# Nanobody designs against a Mucilaginibacter thioesterase

Target, a thioesterase from Mucilaginibacter: MEELTICYEYDFALTVRKKNGRLYKNHHIGAIGISFSTALFDAYTILKKQKCEILAINHVKAKSIAFAFDKDGAAVKISLKDRPPVMPDDYEKELSRLPKKH

Starting nanobody (both chains numbered sequentially): QVQLQESGGGLVQPGGSLRLSCAASGSTFNIVLTGWYRQAPGKQREQVATITINGRTNYADSVKGRFTISRDNAKNTVYLQMNSLKPEDTAVYYCNAKRLSYETGVEDSWGQGTQVTVSS

Backbone model:
């Protein structure tokens, strides 16, 4: 019997500053998490490796998904059309929880 | 990204017990499934026990009632308590963690393995 793990796929439209100092206002990045915060952190870690700083979250699209795992541990992604995704009340509050630039 | 370090393997007589540990370090966020797998010589790797982020467990039929998986979130460590060991349990035991990754969906991390030998 497969067990479902509920999580969320996000498409973040961000304002980022790249290492050259330029701003990119509509930078899209996908992320997955069991919560908005863990998904945002996923995006943050990718962008940090690229030496990009997140300055704002402009827009977010989201959907609910599930993973089922078979007896060998292989994953199957399942879209959950009828389950609304979890969205935060305040994007700026979520940004403030990310590790600060040094 | 995630490094897994197993410990607790060794040689034990039939009927004995061992406790395996798997300590996770690195980027441990978004880990949704952690578990133990084993591989005996000449056989395919098989799932032994898993625990989800919600704490739900699953066991292979061959170990039900003898093995228990548990997790200590404060230590980022997952345990496998193995009781009533049989020669058939002899294998290299591997820890696995599945982390959500948008780029690949689910990302597997594996430990180096720890030998368990049950010998009469």
């Amino acid at each position: 019997m497969e067990e479902l793990t509920i999580c969320y796929e996000y498409d973040f439209a961000l304002t980022v500053r790249k290492k050259n100092g330029r701003l990119y206002k509509n930078h899209h990045i996908g992320a997955i998490g069991i919560s908005f915060s863990t998904a945002l952190f996923d995006a943050y870690t990718i962008l940090k490796k690229q030496k990009c700083e997140i300055l704002a979250i402009n827009h977010v699209k989201a959907k609910s998904i599930a993973f089922a795992f078979d007896k060998d541990g292989a994953a199957v992604k399942i879209s959950l059309k009828d389950r609304p995704p979890v969205m935060p009340d305040d994007y700026e509050k979520e940004l403030s929880r990310l590790p600060k630039k040094h | 990204q995630v490094q897994l370090q197993e410990s607790g393997g060794g040689l034990v007589q039939p009927g004995g017990s061992l406790r395996l540990s798997c300590a996770a370090s690195g980027s441990t966020f978004n880990i949704v499934l952690t578990g133990w797998y084993r591989q005996a010589p000449g056989k395919q790797r098989e799932q032994v026990a898993t625990i989800t982020i919600n704490g739900r467990t699953n066991y292979a039929d061959s170990v039900k009632g003898r093995f228990t998986i548990s997790r200590d979130n404060a230590k980022n460590t997952v345990y496998l308590q193995m009781n009533s060991l049989k020669p058939e349990d002899t294998a290299v035991y591997y820890c696995n963690a599945k982390r959500l990754s948008y780029e690949t969906g689910v990302e597997d991390s594996w430990g180096q393995g720890t030998q368990v030998t049950v010998s009469s």

All structures and effects on binding described here were computed, not measured.

## Asn30Lys + Tyr102Gln

Asn30Lys + Tyr102Gln gave a far poorer predicted binder than its parent, the starting nanobody. In the parent, CDR1 Asn30 hydrogen-bonded to target Thr38 and the Ile32 backbone, while CDR3 Tyr102 lay against target Glu9, Gly30, Ala31 and Ile32. The variant could not be placed reliably, and neither change could be blamed alone.

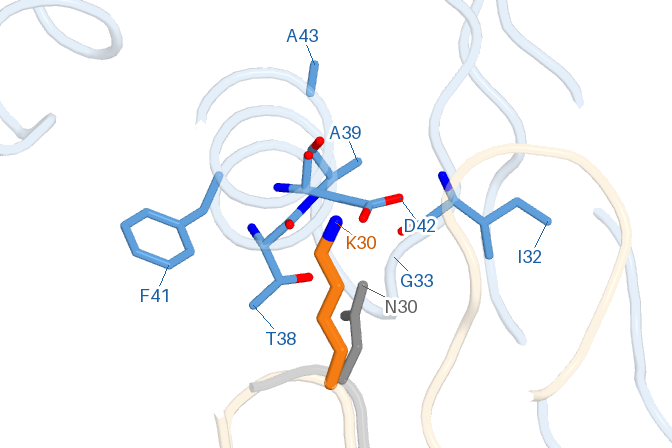
Asn30Lys laid onto the parent's pose near target Ile32, Thr38 and Asp42, with the old side chain gray, the new one orange and target residues blue. In every panel, a dashed line is a polar contact in that particular model; only those that persist from model to model count as bonds in the text.

## Leu33Ser + Tyr102Ala

Predicted affinity fell with Leu33Ser + Tyr102Ala. CDR1 Leu33 had rested against target Phe69, and binder Tyr102 against target Glu9 and the Gly30 to Ile32 strand. Both changes removed nonpolar surface, a plausible cause, though no dependable pose emerged to support it.

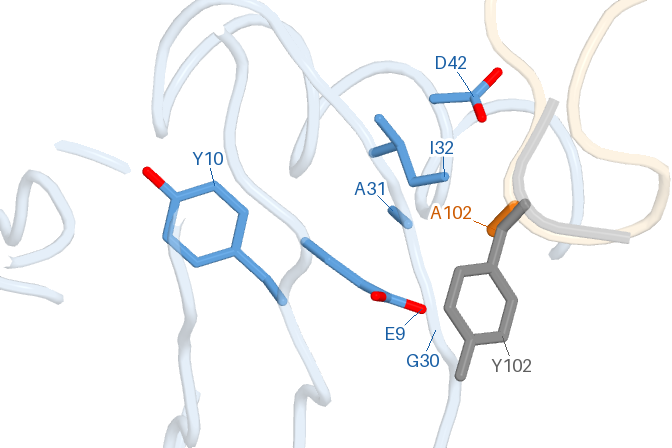
Tyr102Ala beside target Glu9, Gly30, Ala31 and Ile32.

## Phe29His + Asn54Tyr

Phe29His + Asn54Tyr brought a predicted gain and became the parent. In CDR1, Phe29 had touched target Phe41, Asp42 and Thr45; histidine kept the Phe41 contact and hydrogen-bonded to Asp42. In CDR2, Asn54 had lacked a steady partner, whereas tyrosine reached target Glu3 and Thr5 and hydrogen-bonded to the Ile6 backbone. Either a polar ring beside an acid or a longer reach to the target's strand could have accounted for the gain.

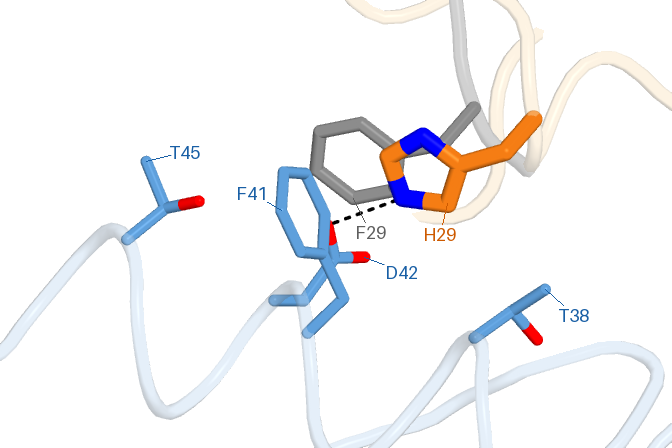
Phe29His beside target Thr38, Phe41, Asp42 and Thr45.

## Leu100Asn

Leu100Asn was predicted to diminish binding sharply. This CDR3 leucine had nestled among target Cys7, Ile32, Gly33 and Phe67, and the variant had no reliable pose. An amide probably suited that nonpolar patch poorly, since it would shed water with few hydrogen bonds in return.

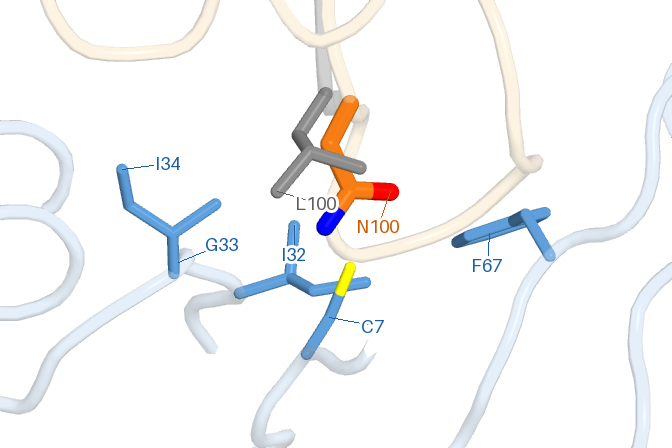
Leu100Asn laid onto the parent's pose among target Cys7, Ile32, Gly33, Ile34 and Phe67.

## Val32Met

The Val32Met design was expected to be a weaker binder. CDR1 Val32 had contacted target Thr5 and Phe69; methionine kept Phe69 but traded Thr5 for Ile34. Binder His29 gained packing against target Asp42, while binder Leu100 lost target Gly33. The longer side chain may have nudged the neighbouring loop.

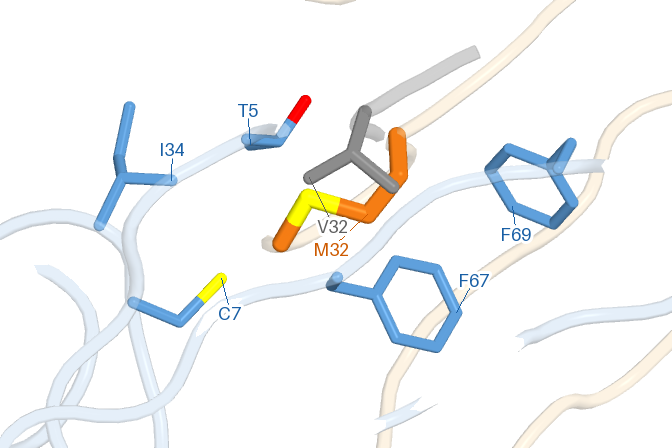
Val32Met near target Thr5, Ile34 and Phe69.

## Arg99Asp + Tyr102Ser

A large predicted loss followed Arg99Asp + Tyr102Ser, both in CDR3. Arg99 had formed a salt bridge with target Asp42, but the like-charged aspartate found no steady partner. Serine only grazed the target strand that tyrosine had covered. Binder Val32 also lost target Phe69, and framework Gln47 its hydrogen bond to the target Lys71 backbone. The two changes' shares could not be separated.

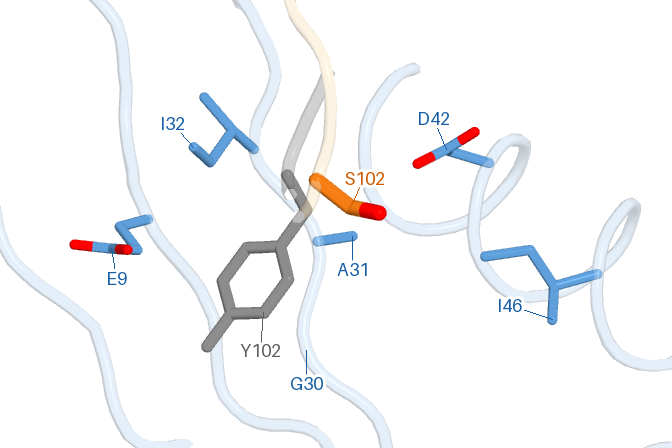
Tyr102Ser near target Gly30, Ala31, Ile32, Asp42 and Ile46.

## Tyr102Ile

Tyr102Ile left predicted affinity about level, and the parent was kept. Isoleucine covered target Gly30, Ala31 and Ile32 as tyrosine had, and added Glu9, while binder His29 gained packing against target Asp42. Nonpolar bulk apparently sufficed here without a ring or hydroxyl.

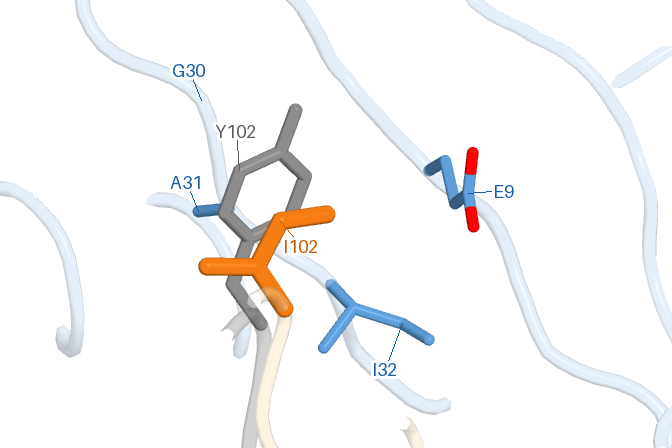
Tyr102Ile with target Glu9, Gly30, Ala31 and Ile32.

## Val32Thr

Val32Thr made a poorer predicted binder. Threonine held on to target Thr5 but lost Phe69. As with methionine, binder His29 gained packing against target Asp42 and binder Leu100 lost target Gly33. Because threonine resembles valine in shape, the result suggested that the target's aromatic ring favored a methyl neighbour over a hydroxyl.

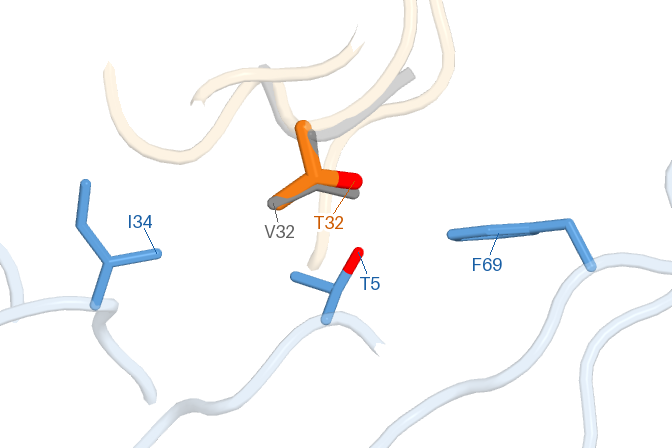
Val32Thr beside target Thr5, Ile34 and Phe69.

## Val32Phe

With Val32Phe, predicted affinity fell steeply. Valine had fitted against target Thr5 and Phe69, but the variant yielded no trustworthy complex. Hydrophobicity alone seemed insufficient, and the ring was probably too large for the space.

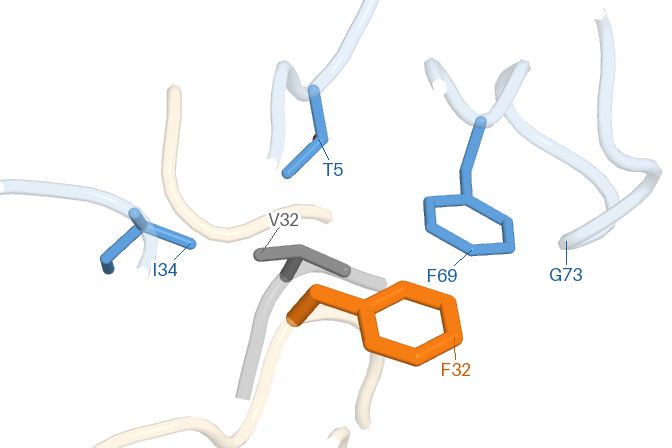
Val32Phe near target Thr5, Ile34, Phe69 and Gly73.

## Tyr102Ala

Tyr102Ala on its own was expected to give a much weaker binder. Tyrosine had covered target Gly30, Ala31 and Ile32, and without it the nanobody's placement was uncertain. Set beside the tolerated isoleucine, this suggested that a lone methyl group was too small to cover the strand.

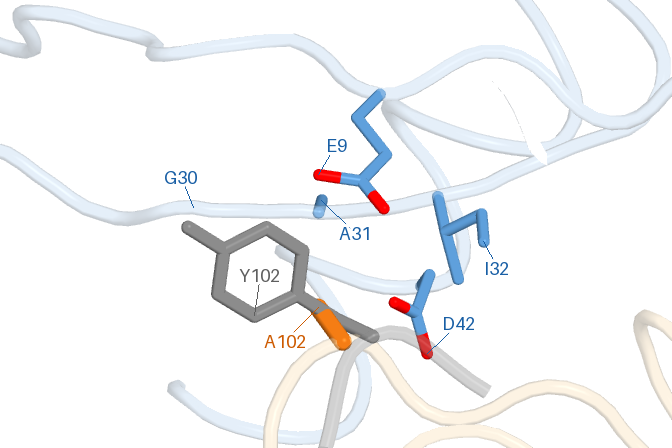
Tyr102Ala with target Glu9, Gly30, Ala31, Ile32 and Asp42.

## Val32Gln

Val32Gln produced a large predicted loss. No convincing pose showed what replaced valine's contacts with target Thr5 and Phe69. Being both longer and more polar, glutamine may have combined the drawbacks of methionine and threonine.

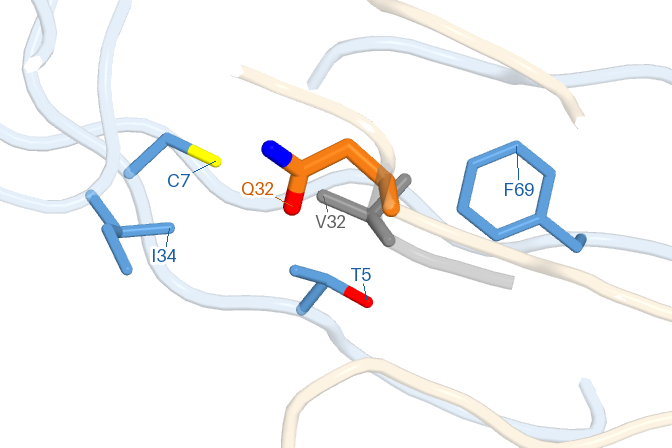
Val32Gln near target Thr5, Cys7, Ile34 and Phe69.

## Tyr102Phe + Val106Trp

Tyr102Phe + Val106Trp was predicted to diminish binding. Phenylalanine retained tyrosine's contacts and added target Glu9, and binder His29 gained packing against target Asp42. CDR3 Val106 had touched target Phe67, Phe69 and Ala75, but tryptophan lost Phe69. That hinted at a poor fit for the bulky indole, although neither change was tested alone.

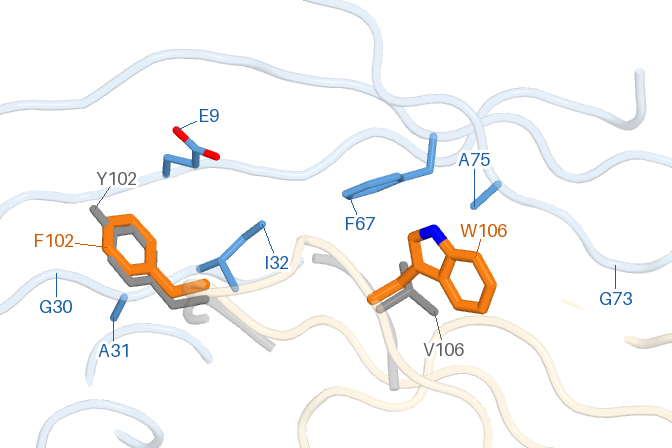
Tyr102Phe + Val106Trp with target Glu9, Gly30, Ala31, Ile32, Phe67 and Ala75.

## Gly105Leu

Predicted affinity rose with Gly105Leu, which was carried forward. The CDR3 glycine had only brushed target Phe67, whereas leucine lay against both Phe67 and Lys77, probably extending the buried nonpolar surface. Binder Asn30 gained a hydrogen bond to the backbone of target Ile34, a residue that binder Leu100 now touched too. These additions apparently outweighed losing binder Gln47's hydrogen bond to the target Lys71 backbone and binder Arg56's salt bridge with target Glu3.

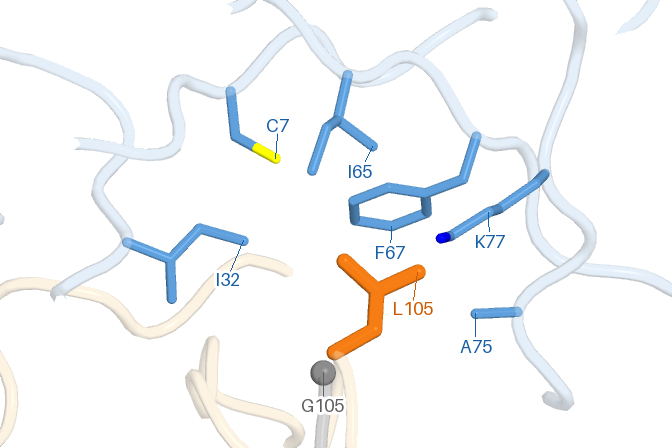
Gly105Leu beside target Ile65, Phe67, Ala75 and Lys77.

## Lys98Ala

Lys98Ala gave a far poorer predicted binder than the new parent. The CDR3 lysine had stretched along target Phe69 and Gly73 and hydrogen-bonded to the Gly73 backbone; alanine kept only Phe69. Binder Val32 picked up target Phe67, but binder Thr52 lost its hold on target Glu3. Lysine's long stem and terminal hydrogen-bond donor probably suited this site together.

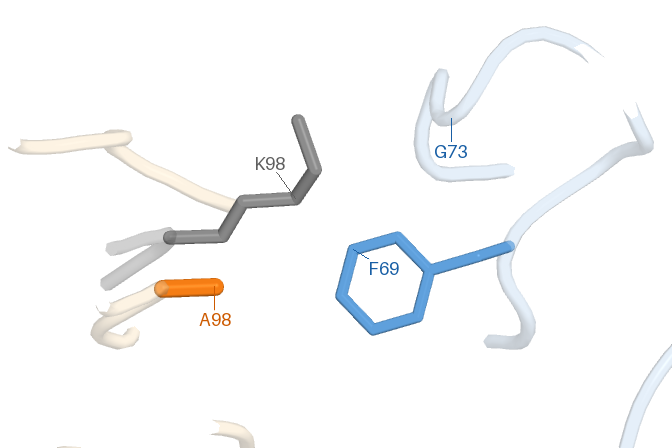
Lys98Ala with target Phe69 and Gly73.

## Thr52Ser

Thr52Ser was predicted to boost binding, and this design became the parent. In CDR2, serine preserved threonine's hydrogen bond to target Glu3 but no longer packed against it. Binder Arg56 gained a hydrogen bond to the target Met1 backbone. Removing a methyl may have let the loop settle differently, though the contacts did not clearly explain the gain.

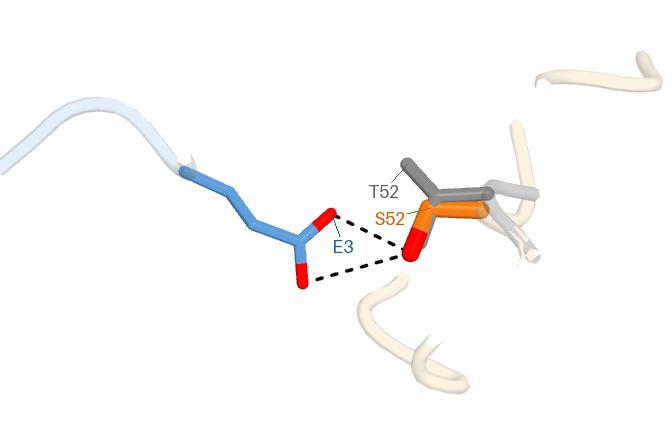
Thr52Ser beside target Glu3.

## Arg56Lys

Predicted binding was essentially unchanged by Arg56Lys, so arginine stayed. Both side chains rested against target Glu3 from CDR2, but lysine exchanged the hydrogen bond to the target Met1 backbone for a salt bridge with target Glu2. One polar contact seemed to compensate for the other.

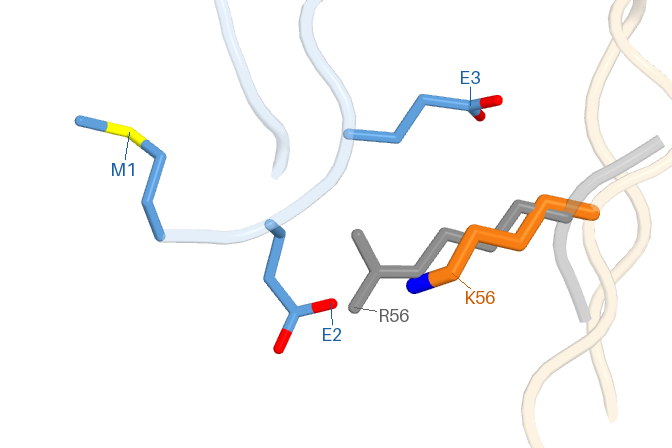
Arg56Lys near target Met1, Glu2 and Glu3.

## Val32Tyr

The Val32Tyr design was expected to be a much weaker binder. Tyrosine kept target Thr5 but lost Phe69, which binder Leu33 also ceased to touch. Hydrogen bonds from binder Asn30 to target Asp42 and from binder Ser52 to target Glu3 disappeared. New contacts of binder Ile53 with target Ile34 and binder Tyr102 with target Ile32 did not compensate. An oversized ring had probably shifted the interface.

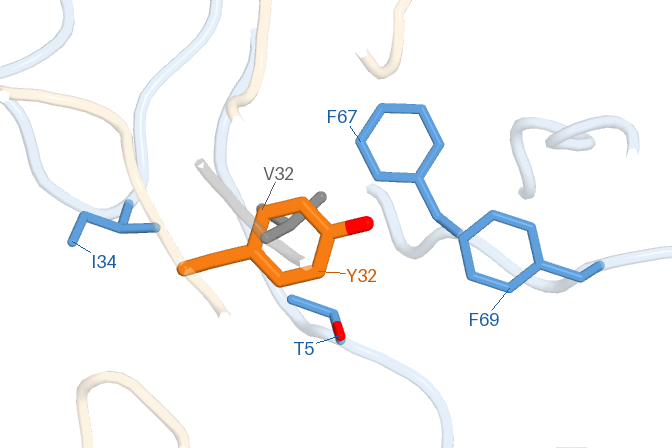
Val32Tyr among target Thr5, Ile34, Phe67 and Phe69.

## Phe29His + Thr52Ser + Asn54Tyr + Gly105Leu

The best design carried these four changes. It was a far better predicted binder than the starting nanobody, with a confidently modelled interface.

Final sequence: QVQLQESGGGLVQPGGSLRLSCAASGSTHNIVLTGWYRQAPGKQREQVATISIYGRTNYADSVKGRFTISRDNAKNTVYLQMNSLKPEDTAVYYCNAKRLSYETLVEDSWGQGTQVTVSS

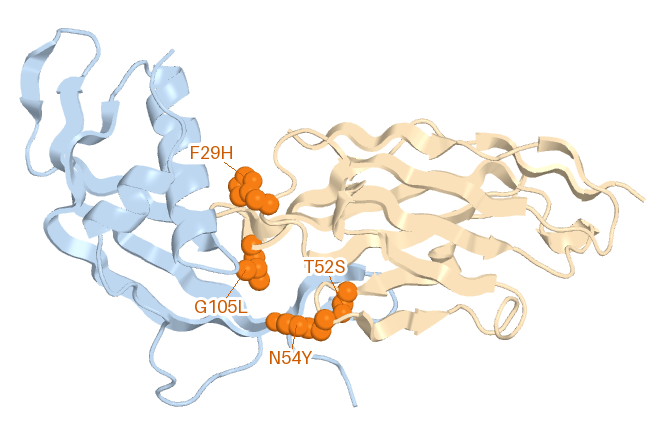
The final complex, with the target pale blue, the binder pale orange and side chains that differ from the start as orange spheres.

## What this target wants from a binder

The predictions favored nonpolar CDR3 side chains over the target's strands: Leu100 on the patch around target Cys7, Ile32 and Phe67, Leu105 on target Phe67 and Lys77, and Val106 on target Phe67, Phe69 and Ala75. Binder position 102 needed bulk near target Gly30 and Ala31, with tyrosine and isoleucine about equal. At binder position 32, against target Thr5 and Phe69, compact, nonpolar valine outperformed every replacement tried.

Around this core, the models favored polar anchors, notably binder Lys98 on the target Gly73 backbone. Binder His29, Asn30 and Arg99 converged on target Asp42, and binder Tyr54 reached the target Ile6 backbone, though none of these four was tested alone. Near the target's N-terminus, binder position 52 preferred serine to threonine, and position 56 accepted arginine or lysine.

The predictions argued against larger or polar side chains at binder position 32, a polar amide at 100, and trimming 98 or 102 to alanine. Paired changes also cast doubt on aspartate at 99 and tryptophan at 106.